Designing a minibinder against a GNAT acetyltransferase domain

The target is a GNAT acetyltransferase domain-containing protein from Pseudomonadota, and the sequence used may be just one domain of it. The site is a stretch of β-strands with neighbouring loops and a helix, where nonpolar and aromatic side chains lie beside acidic ones. All structures and binding effects here are predictions from computer models, not measurements.

Target sequence: MIRRATADDLARVDLLIKAHPSALMDKGIDQLHEMLEAEDCEILIREDQGFAGFATLHMLYDQVWYLDNFAVDGPGQGQKLIRDMLAVVFDELGAHRLMCDVVFDNAAGMTAMRRAGFTFEGNMRQCWKRGGIWVDCHAFSMLAPEWQKIRG

Starting 71-residue minibinder: MIEYTTAEIEFDPDENAWIITLLFRDADGNVLERAKVIADPNLDEEELEQTARLDAFLHYKHQGLPRKIKI

Here is the predicted structure of the unmutated complex.
Amino acid sequence: MIRRATADDLARVDLLIKAHPSALMDKGIDQLHEMLEAEDCEILIREDQGFAGFATLHMLYDQVWYLDNFAVDGPGQGQKLIRDMLAVVFDELGAHRLMCDVVFDNAAGMTAMRRAGFTFEGNMRQCWKRGGIWVDCHAFSMLAPEWQKIRG
Amino acid sequence: MIEYTTAEIEFDPDENAWIITLLFRDADGNVLERAKVIADPNLDEEELEQTARLDAFLHYKHQGLPRKIKI
């Protein structure tokens, strides 16, 4: 089950972000609170007998969204969260295009994007200064017609 | 502290490219940081704005700069 976050969810989202510092940039819990107030942001919570994961999303401009952070708690939850999130983005929010990027050494994240049907768009050279070191990220996207084929 | 981002867009004939300058500003409008984006000479006005919005978001995502821009 996927739902919109409330303020009560943010401590758990914040903890999960902090558990993955090599893959997720931590902008702090205050940023999460700001997202709850913003009309162009979404924080989605996956539940499966309790908290199973989250996704944060931003609208860049009309019909174009960016997946900011994504993490799950527990095995087997990743593809389910991605599928639930894609349905929200494309079927509910009416997106044409969803973008994201995955840091170069997050092989699990890149595999998850490819398995979910995202298309690789290129390497973003030295875009993130992670722990004092400039690292690359790999860009991915999905288009609404591609989602329509996936959902059946 | 940086509160918002604006963009200035100018064509550079020597580079044969659009130059998008992102200006990271405090609450009073003072520019505290700048970033330059070189864009394809064939982009139209809407595509240039979308490029600026995308690059501003990427600075937010990867550097923590403001996610909202005023174009």

The binder meets the site mainly through its helix, at positions 50 to 62, and through Arg67 in the loop beyond. Every substitution is in the binder, and each candidate is made from and compared with the working design, the best so far.

1. Q: Do Phe57His, Tyr60Leu and Arg67Val together raise, lower or preserve predicted binding? A: They lower it sharply, and no reliable complex emerges. In the starting design, Phe57 rests on the target's His58, Leu60 and Tyr66, Tyr60 hydrogen-bonds to target Gln31, and Arg67 forms a salt bridge with target Asp40. Histidine is more polar than phenylalanine, and leucine and valine cannot make those bonds, so any of the three could be responsible.

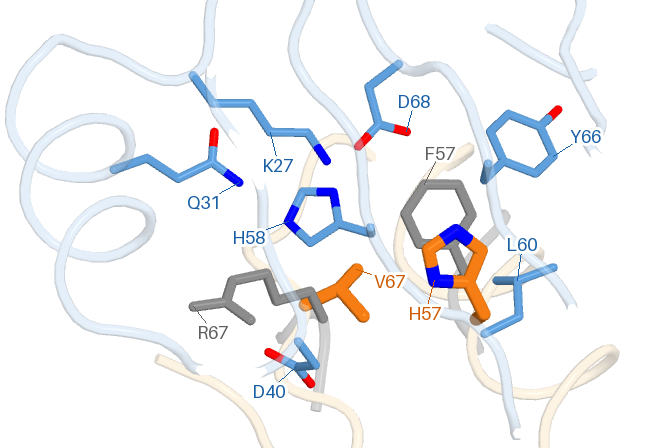
Phe57His and Arg67Val near target Asp40, His58, Leu60 and Tyr66, with old side chains gray, new ones orange and target residues blue. Here and below, any dashes link polar atoms that lie close in one sampled model; some don't hold up in repeat predictions, and the text doesn't count them.

2. Q: Is predicted binding better after Ile2Lys and Tyr60Trp, or not? A: Better, and by a wide margin. Loop residue Ile2 has no lasting contact, whereas Lys2 forms a salt bridge with target Glu34. Trp60 lacks tyrosine's hydrogen bond in this model, but its broader ring still covers the target's Lys27, Gln31 and His58 and also reaches Asp68. The charge pair and the extra packing may both help. This becomes the working design.

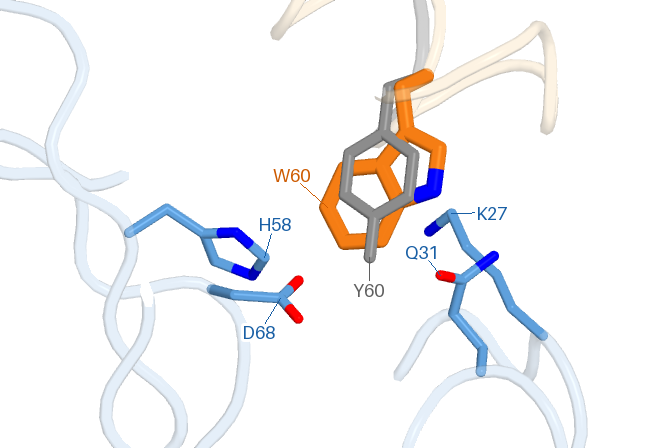
Tyr60Trp beside target Lys27, Gln31, His58 and Asp68.

3. Q: Could you say whether, after Gln50Tyr and Lys61Val, the binder is expected to attach better than before? A: No, far less well, and its placement becomes uncertain. Gln50 leans on target Tyr61. The binder's Lys61 lies against target Met25 and Tyr66, hydrogen-bonds to the backbone of Asp68 and pairs with its charge. Short, uncharged valine cannot form that salt bridge, a plausible cause, although Tyr50 may contribute.

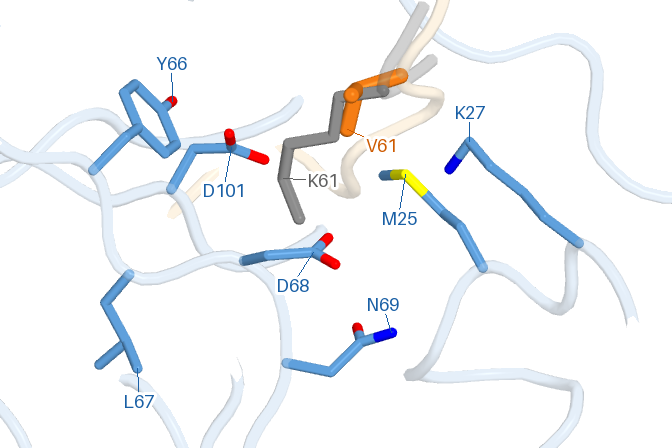
Lys61Val, laid onto the earlier design's pose, near target Met25, Lys27, Tyr66, Asp68 and Asp101.

4. Q: How would you characterise the effect of Asp44Thr on predicted binding? A: Favourable: it improves. Position 44 lies in a binder loop, and neither side chain touches the target consistently. The substitution removes a negative charge, but the contacts do not explain the gain. Thr44 joins the working design.

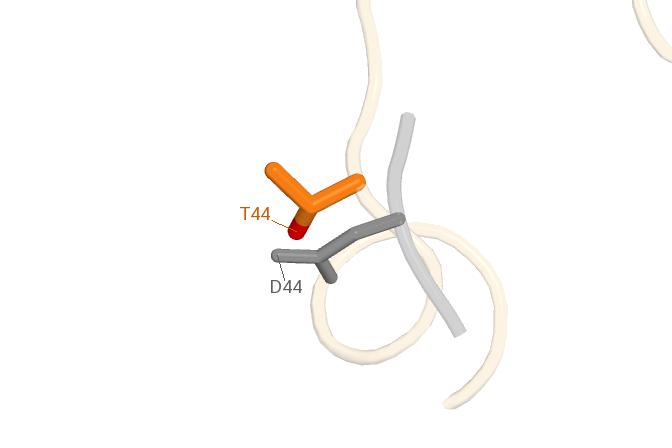
Asp44Thr, with no target residue close enough to be drawn.

5. Q: Do Phe57Ile, His62Trp and Arg67Asn raise, lower or preserve predicted binding? A: They lower it greatly, leaving no dependable bound arrangement. Isoleucine replaces the flat ring at 57 with a branched chain. Tryptophan adds bulk where His62 hydrogen-bonds to target Asp101, and asparagine gives up Arg67's salt bridge to target Asp40. With three contact points altered at once, their effects cannot be separated.

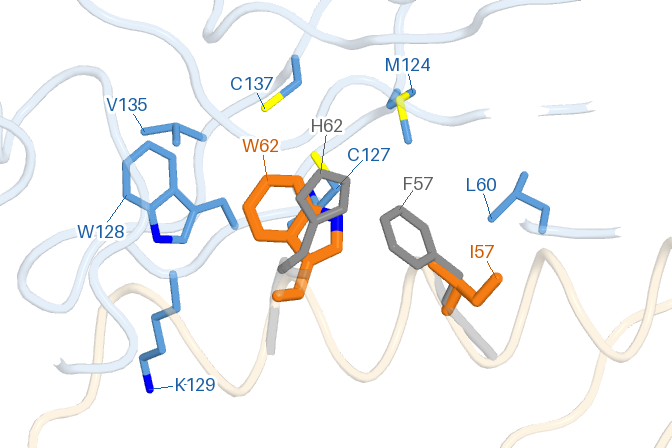
His62Trp and Phe57Ile, laid onto the earlier design's pose, near target Leu60, Met124, Cys127 and Trp128.

6. Q: Is modelled binding better after Phe57Trp and Trp60Thr, or not? A: Not. It is much worse, and the model cannot place the binder with confidence. Both original rings press on target His58, and Trp60 here also hydrogen-bonds to target Gln31. Threonine is probably too small to cover the same surface, while tryptophan at 57 may not fit the space that phenylalanine fills.

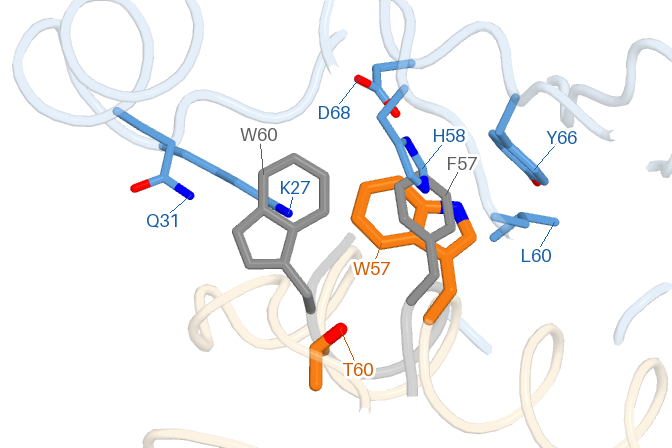
Phe57Trp and Trp60Thr among target Lys27, Gln31, His58, Leu60, Tyr66 and Asp68.

7. Q: After Met1Gly, Leu32Arg and His59Tyr, is the binder predicted to attach better than before? A: Yes, it attaches better in the model. These positions sit in the binder's opening loop, third strand and helix, respectively, and none makes steady contact with the target before or after. The benefit may be indirect, through the binder's own fold or charge, and cannot be assigned to one substitution. All three enter the working design.

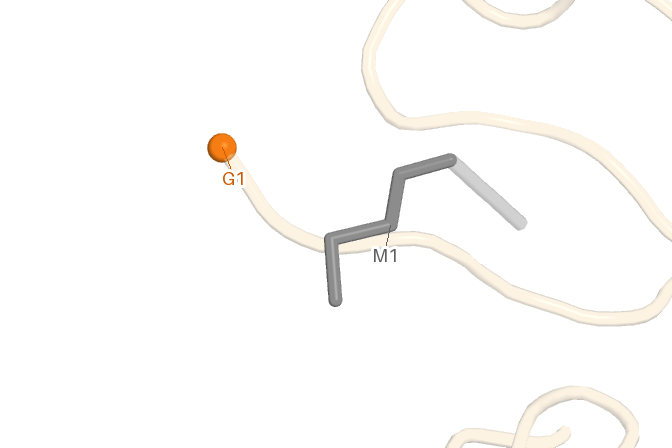
Met1Gly, with the old binder laid onto the new pose and no target residue near enough to draw.

8. Q: What is the predicted effect of Gln50Val, Leu58Ala and Arg67Asn on binding? A: Strongly unfavourable, with no trustworthy complex. The binder's Leu58 nestles against target Tyr66 and Met124, and alanine would probably leave a gap there. Valine shortens the side chain facing target Tyr61. Asparagine may not reach target His58, whose hydrogen bond is now Arg67's only steady contact. Any of these could account for the loss.

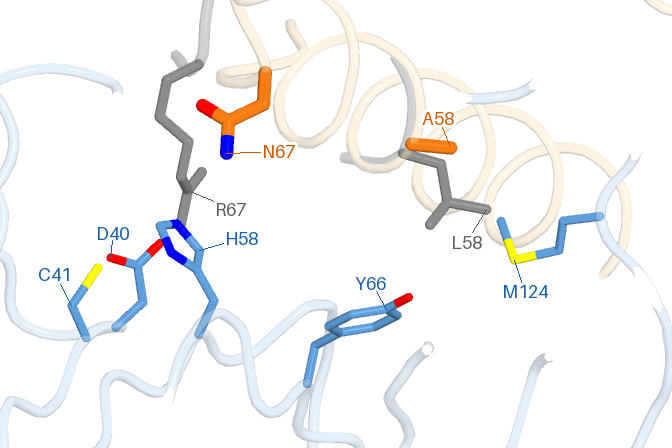
Arg67Asn and Leu58Ala near target Asp40, Cys41, His58, Tyr66 and Met124.

9. Q: Does His62Trp raise, lower or preserve computed binding? A: It lowers it substantially. His62 touches target Met25 and Cys127 and hydrogen-bonds to Asp101. Trp62 touches more, adding target Met124 and Trp128, and the binder's Lys61 gains a salt bridge to Asp101. However, the hydrogen bond from 62 disappears, and the binder's Leu58 loses contact with Met124. This lone substitution suggests that a well-placed polar bond and a good fit matter more here than extra surface.

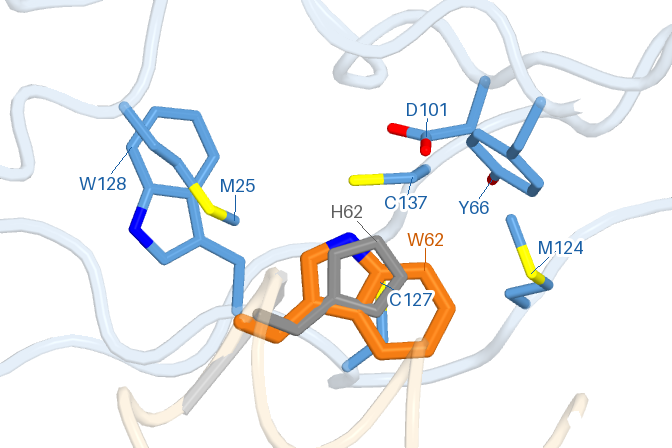
His62Trp among target Met25, Asp101, Met124, Cys127 and Trp128.

10. Q: Is binding expected to be better after Phe57Glu, Trp60Leu and Lys61His, or not? A: Not. It is far worse, and the binder finds no convincing position. Glutamate brings a charge to the largely nonpolar patch at target Leu60 and Tyr66. Leucine offers less surface than Trp60, and histidine, shorter and mostly neutral, is a poor replacement for Lys61 opposite target Asp68. Each is a plausible cause.

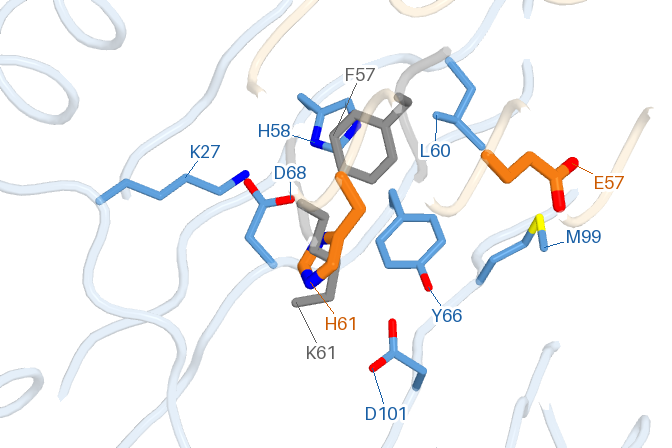
Lys61His and Phe57Glu near target His58, Leu60, Tyr66, Asp68 and Asp101.

11. Q: Could you say whether, after Gln50Thr, Phe57Leu and Leu58Phe, the modelled binder attaches better? A: No, it is predicted to attach much less well, with no reliable placement. The binder's Phe57 and Leu58 both lie against target Tyr66. Swapping them preserves their nonpolar character, so shape may matter as well. Threonine's shorter reach toward target Tyr61 is another possible cause.

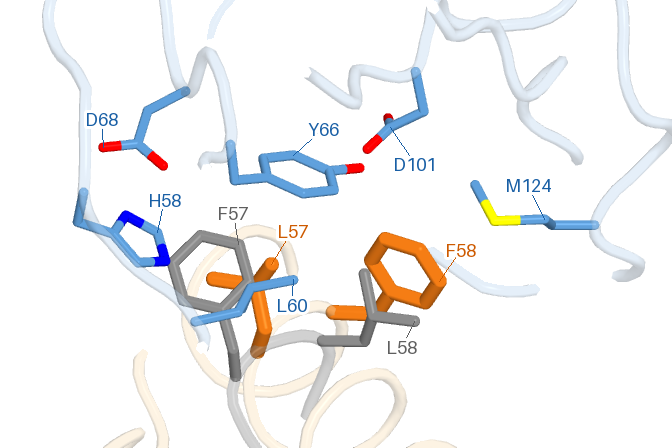
Phe57Leu and Leu58Phe beside target His58, Leu60, Tyr66 and Met124.

12. Q: How do Gln50Met and Arg53Asp affect predicted binding? A: Very unfavourably. Met50 keeps glutamine's contact with target Tyr61, but Asp53 only grazes the ring that Arg53 lies against. The binder's Leu54 also loses touch with target Leu60, and Trp60 loses a backbone hydrogen bond to target Lys27. Trading a long cation for a short anion may loosen the helix's seating, though Met50 cannot be ruled out.

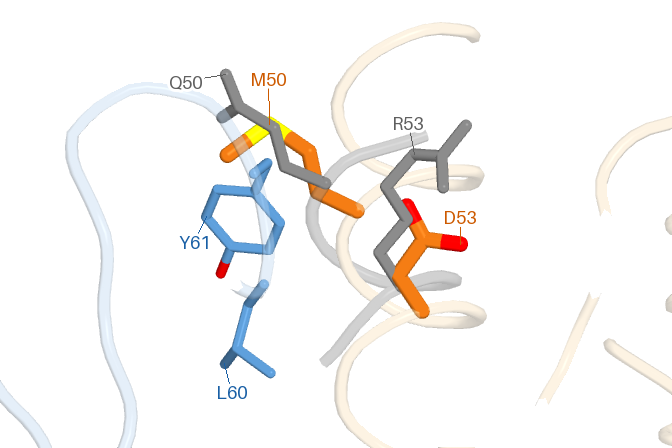
Arg53Asp and Gln50Met next to target Leu60 and Tyr61.

13. Q: Do Phe57Leu, Lys61Arg and Arg67Tyr raise, lower or preserve predicted binding? A: They lower it markedly. Leu57 touches the same target residues as phenylalanine, Arg61 forms salt bridges with both target Asp68 and Asp101, and Tyr67 keeps the hydrogen bond to target His58. Trp60 does lose its backbone bond to target Lys27, but the contacts hardly explain so large a drop. Leucine may fill its space less snugly than a ring.

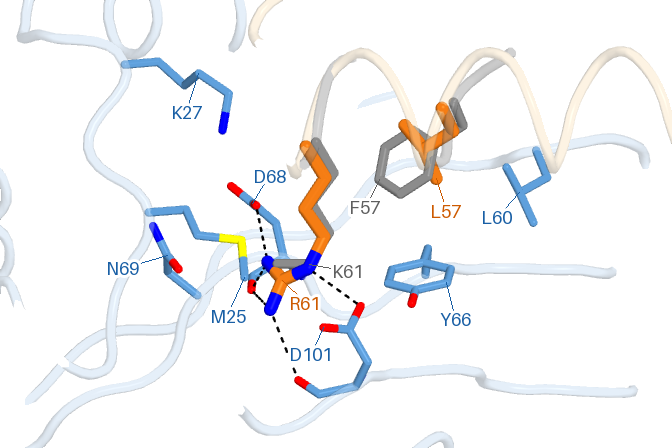
Lys61Arg and Phe57Leu among target Leu60, Tyr66, Asp68 and Asp101.

14. Q: Is computed binding better after Arg53Glu, Trp60Lys and Lys61Arg, or not? A: Not. It is a great deal worse. Glu53 still touches target Tyr61, and Arg61 pairs with target Asp68 and Asp101. Lys60 keeps the backbone bond to target Lys27 but loses all of tryptophan's packing, and Arg67 lets go of target His58. The missing ring is a likely cause, and the charge reversal at 53 may add to it.

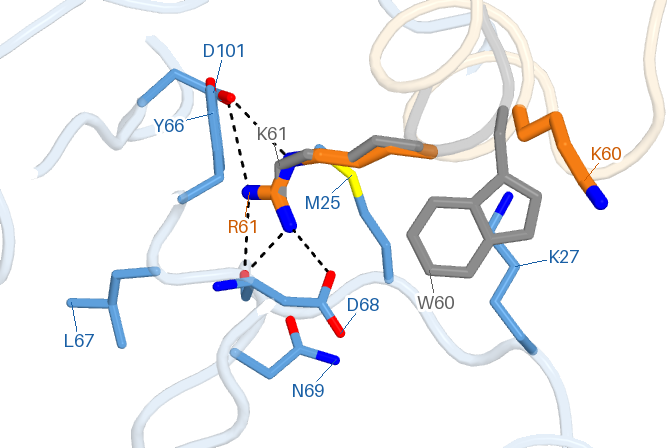
Lys61Arg and Trp60Lys near target Met25, Lys27, Tyr66, Asp68 and Asp101.

15. Q: After Gln50Lys, Lys61Arg and His62Tyr, is the binder expected to attach better than before? A: No, about as before, so the working design stays. Lys50 maintains contact with target Tyr61, and Arg61 adds a salt bridge to target Asp101 while leaving Tyr66. Unlike tryptophan, Tyr62 keeps the hydrogen bond to Asp101, and it also reaches target Trp128 and Cys137. The binder's Leu58 loses target Met124. Gains and losses may cancel, but arginine at 61 appears tolerable in this combination.

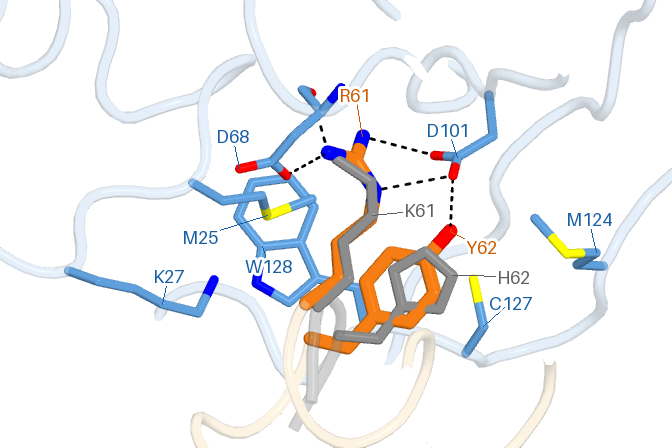
Lys61Arg and His62Tyr among target Met25, Asp68, Asp101, Cys127 and Trp128.

16. Q: How would you characterise the predicted effect of Gln50Met, Phe57Ile and Arg67Asn on binding? A: Highly unfavourable, and no credible complex forms in the model. The substitutions alter the contact with target Tyr61, remove the ring lying on target Leu60 and Tyr66, and shorten the side chain bonded to target His58. Each has appeared in another poor candidate, but never alone, so the cause remains open.

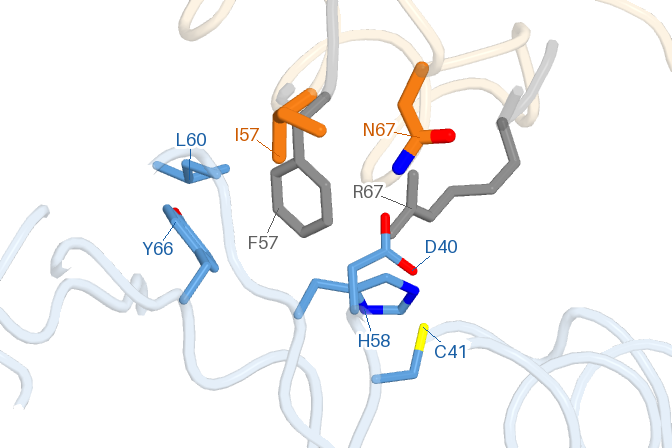
Phe57Ile and Arg67Asn near target Asp40, His58, Leu60 and Tyr66.

The best design overall is candidate 7, which carries Met1Gly, Ile2Lys, Leu32Arg, Asp44Thr, His59Tyr and Tyr60Trp. It is predicted to bind far better than the starting design, and its interface is modelled with confidence.

Final sequence: GKEYTTAEIEFDPDENAWIITLLFRDADGNVRERAKVIADPNLTEEELEQTARLDAFLYWKHQGLPRKIKI

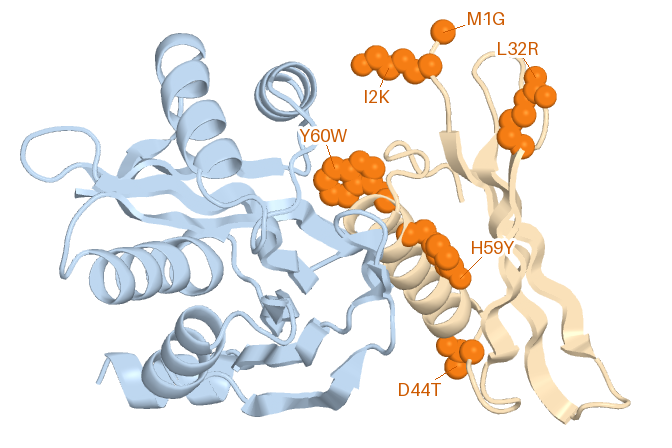
The final complex, with the target pale blue, the binder pale orange and side chains that differ from the start as orange spheres.

For this target, the predictions favor a helix that lays Leu54, Phe57 and Leu58 across the target's His58, Leu60, Tyr66, Met99 and Met124. They favor a large aromatic at binder position 60, a long cation at 61 facing target Asp68, and a side chain at 62 that can hydrogen-bond to target Asp101. At the edges, the best design sets Gln50 and Arg53 against target Tyr61, Arg67 against target His58 and Lys2 opposite target Glu34. Positions away from the interface are also worth varying.

The predictions most directly disfavor tryptophan at 62. They also warn against replacing Phe57, Leu58 or Arg67, nonaromatic residues at 60, losing the charge at 61 and acidic residues at 53, though that evidence comes only from combined substitutions. Additional contacts alone do not ensure better predicted binding.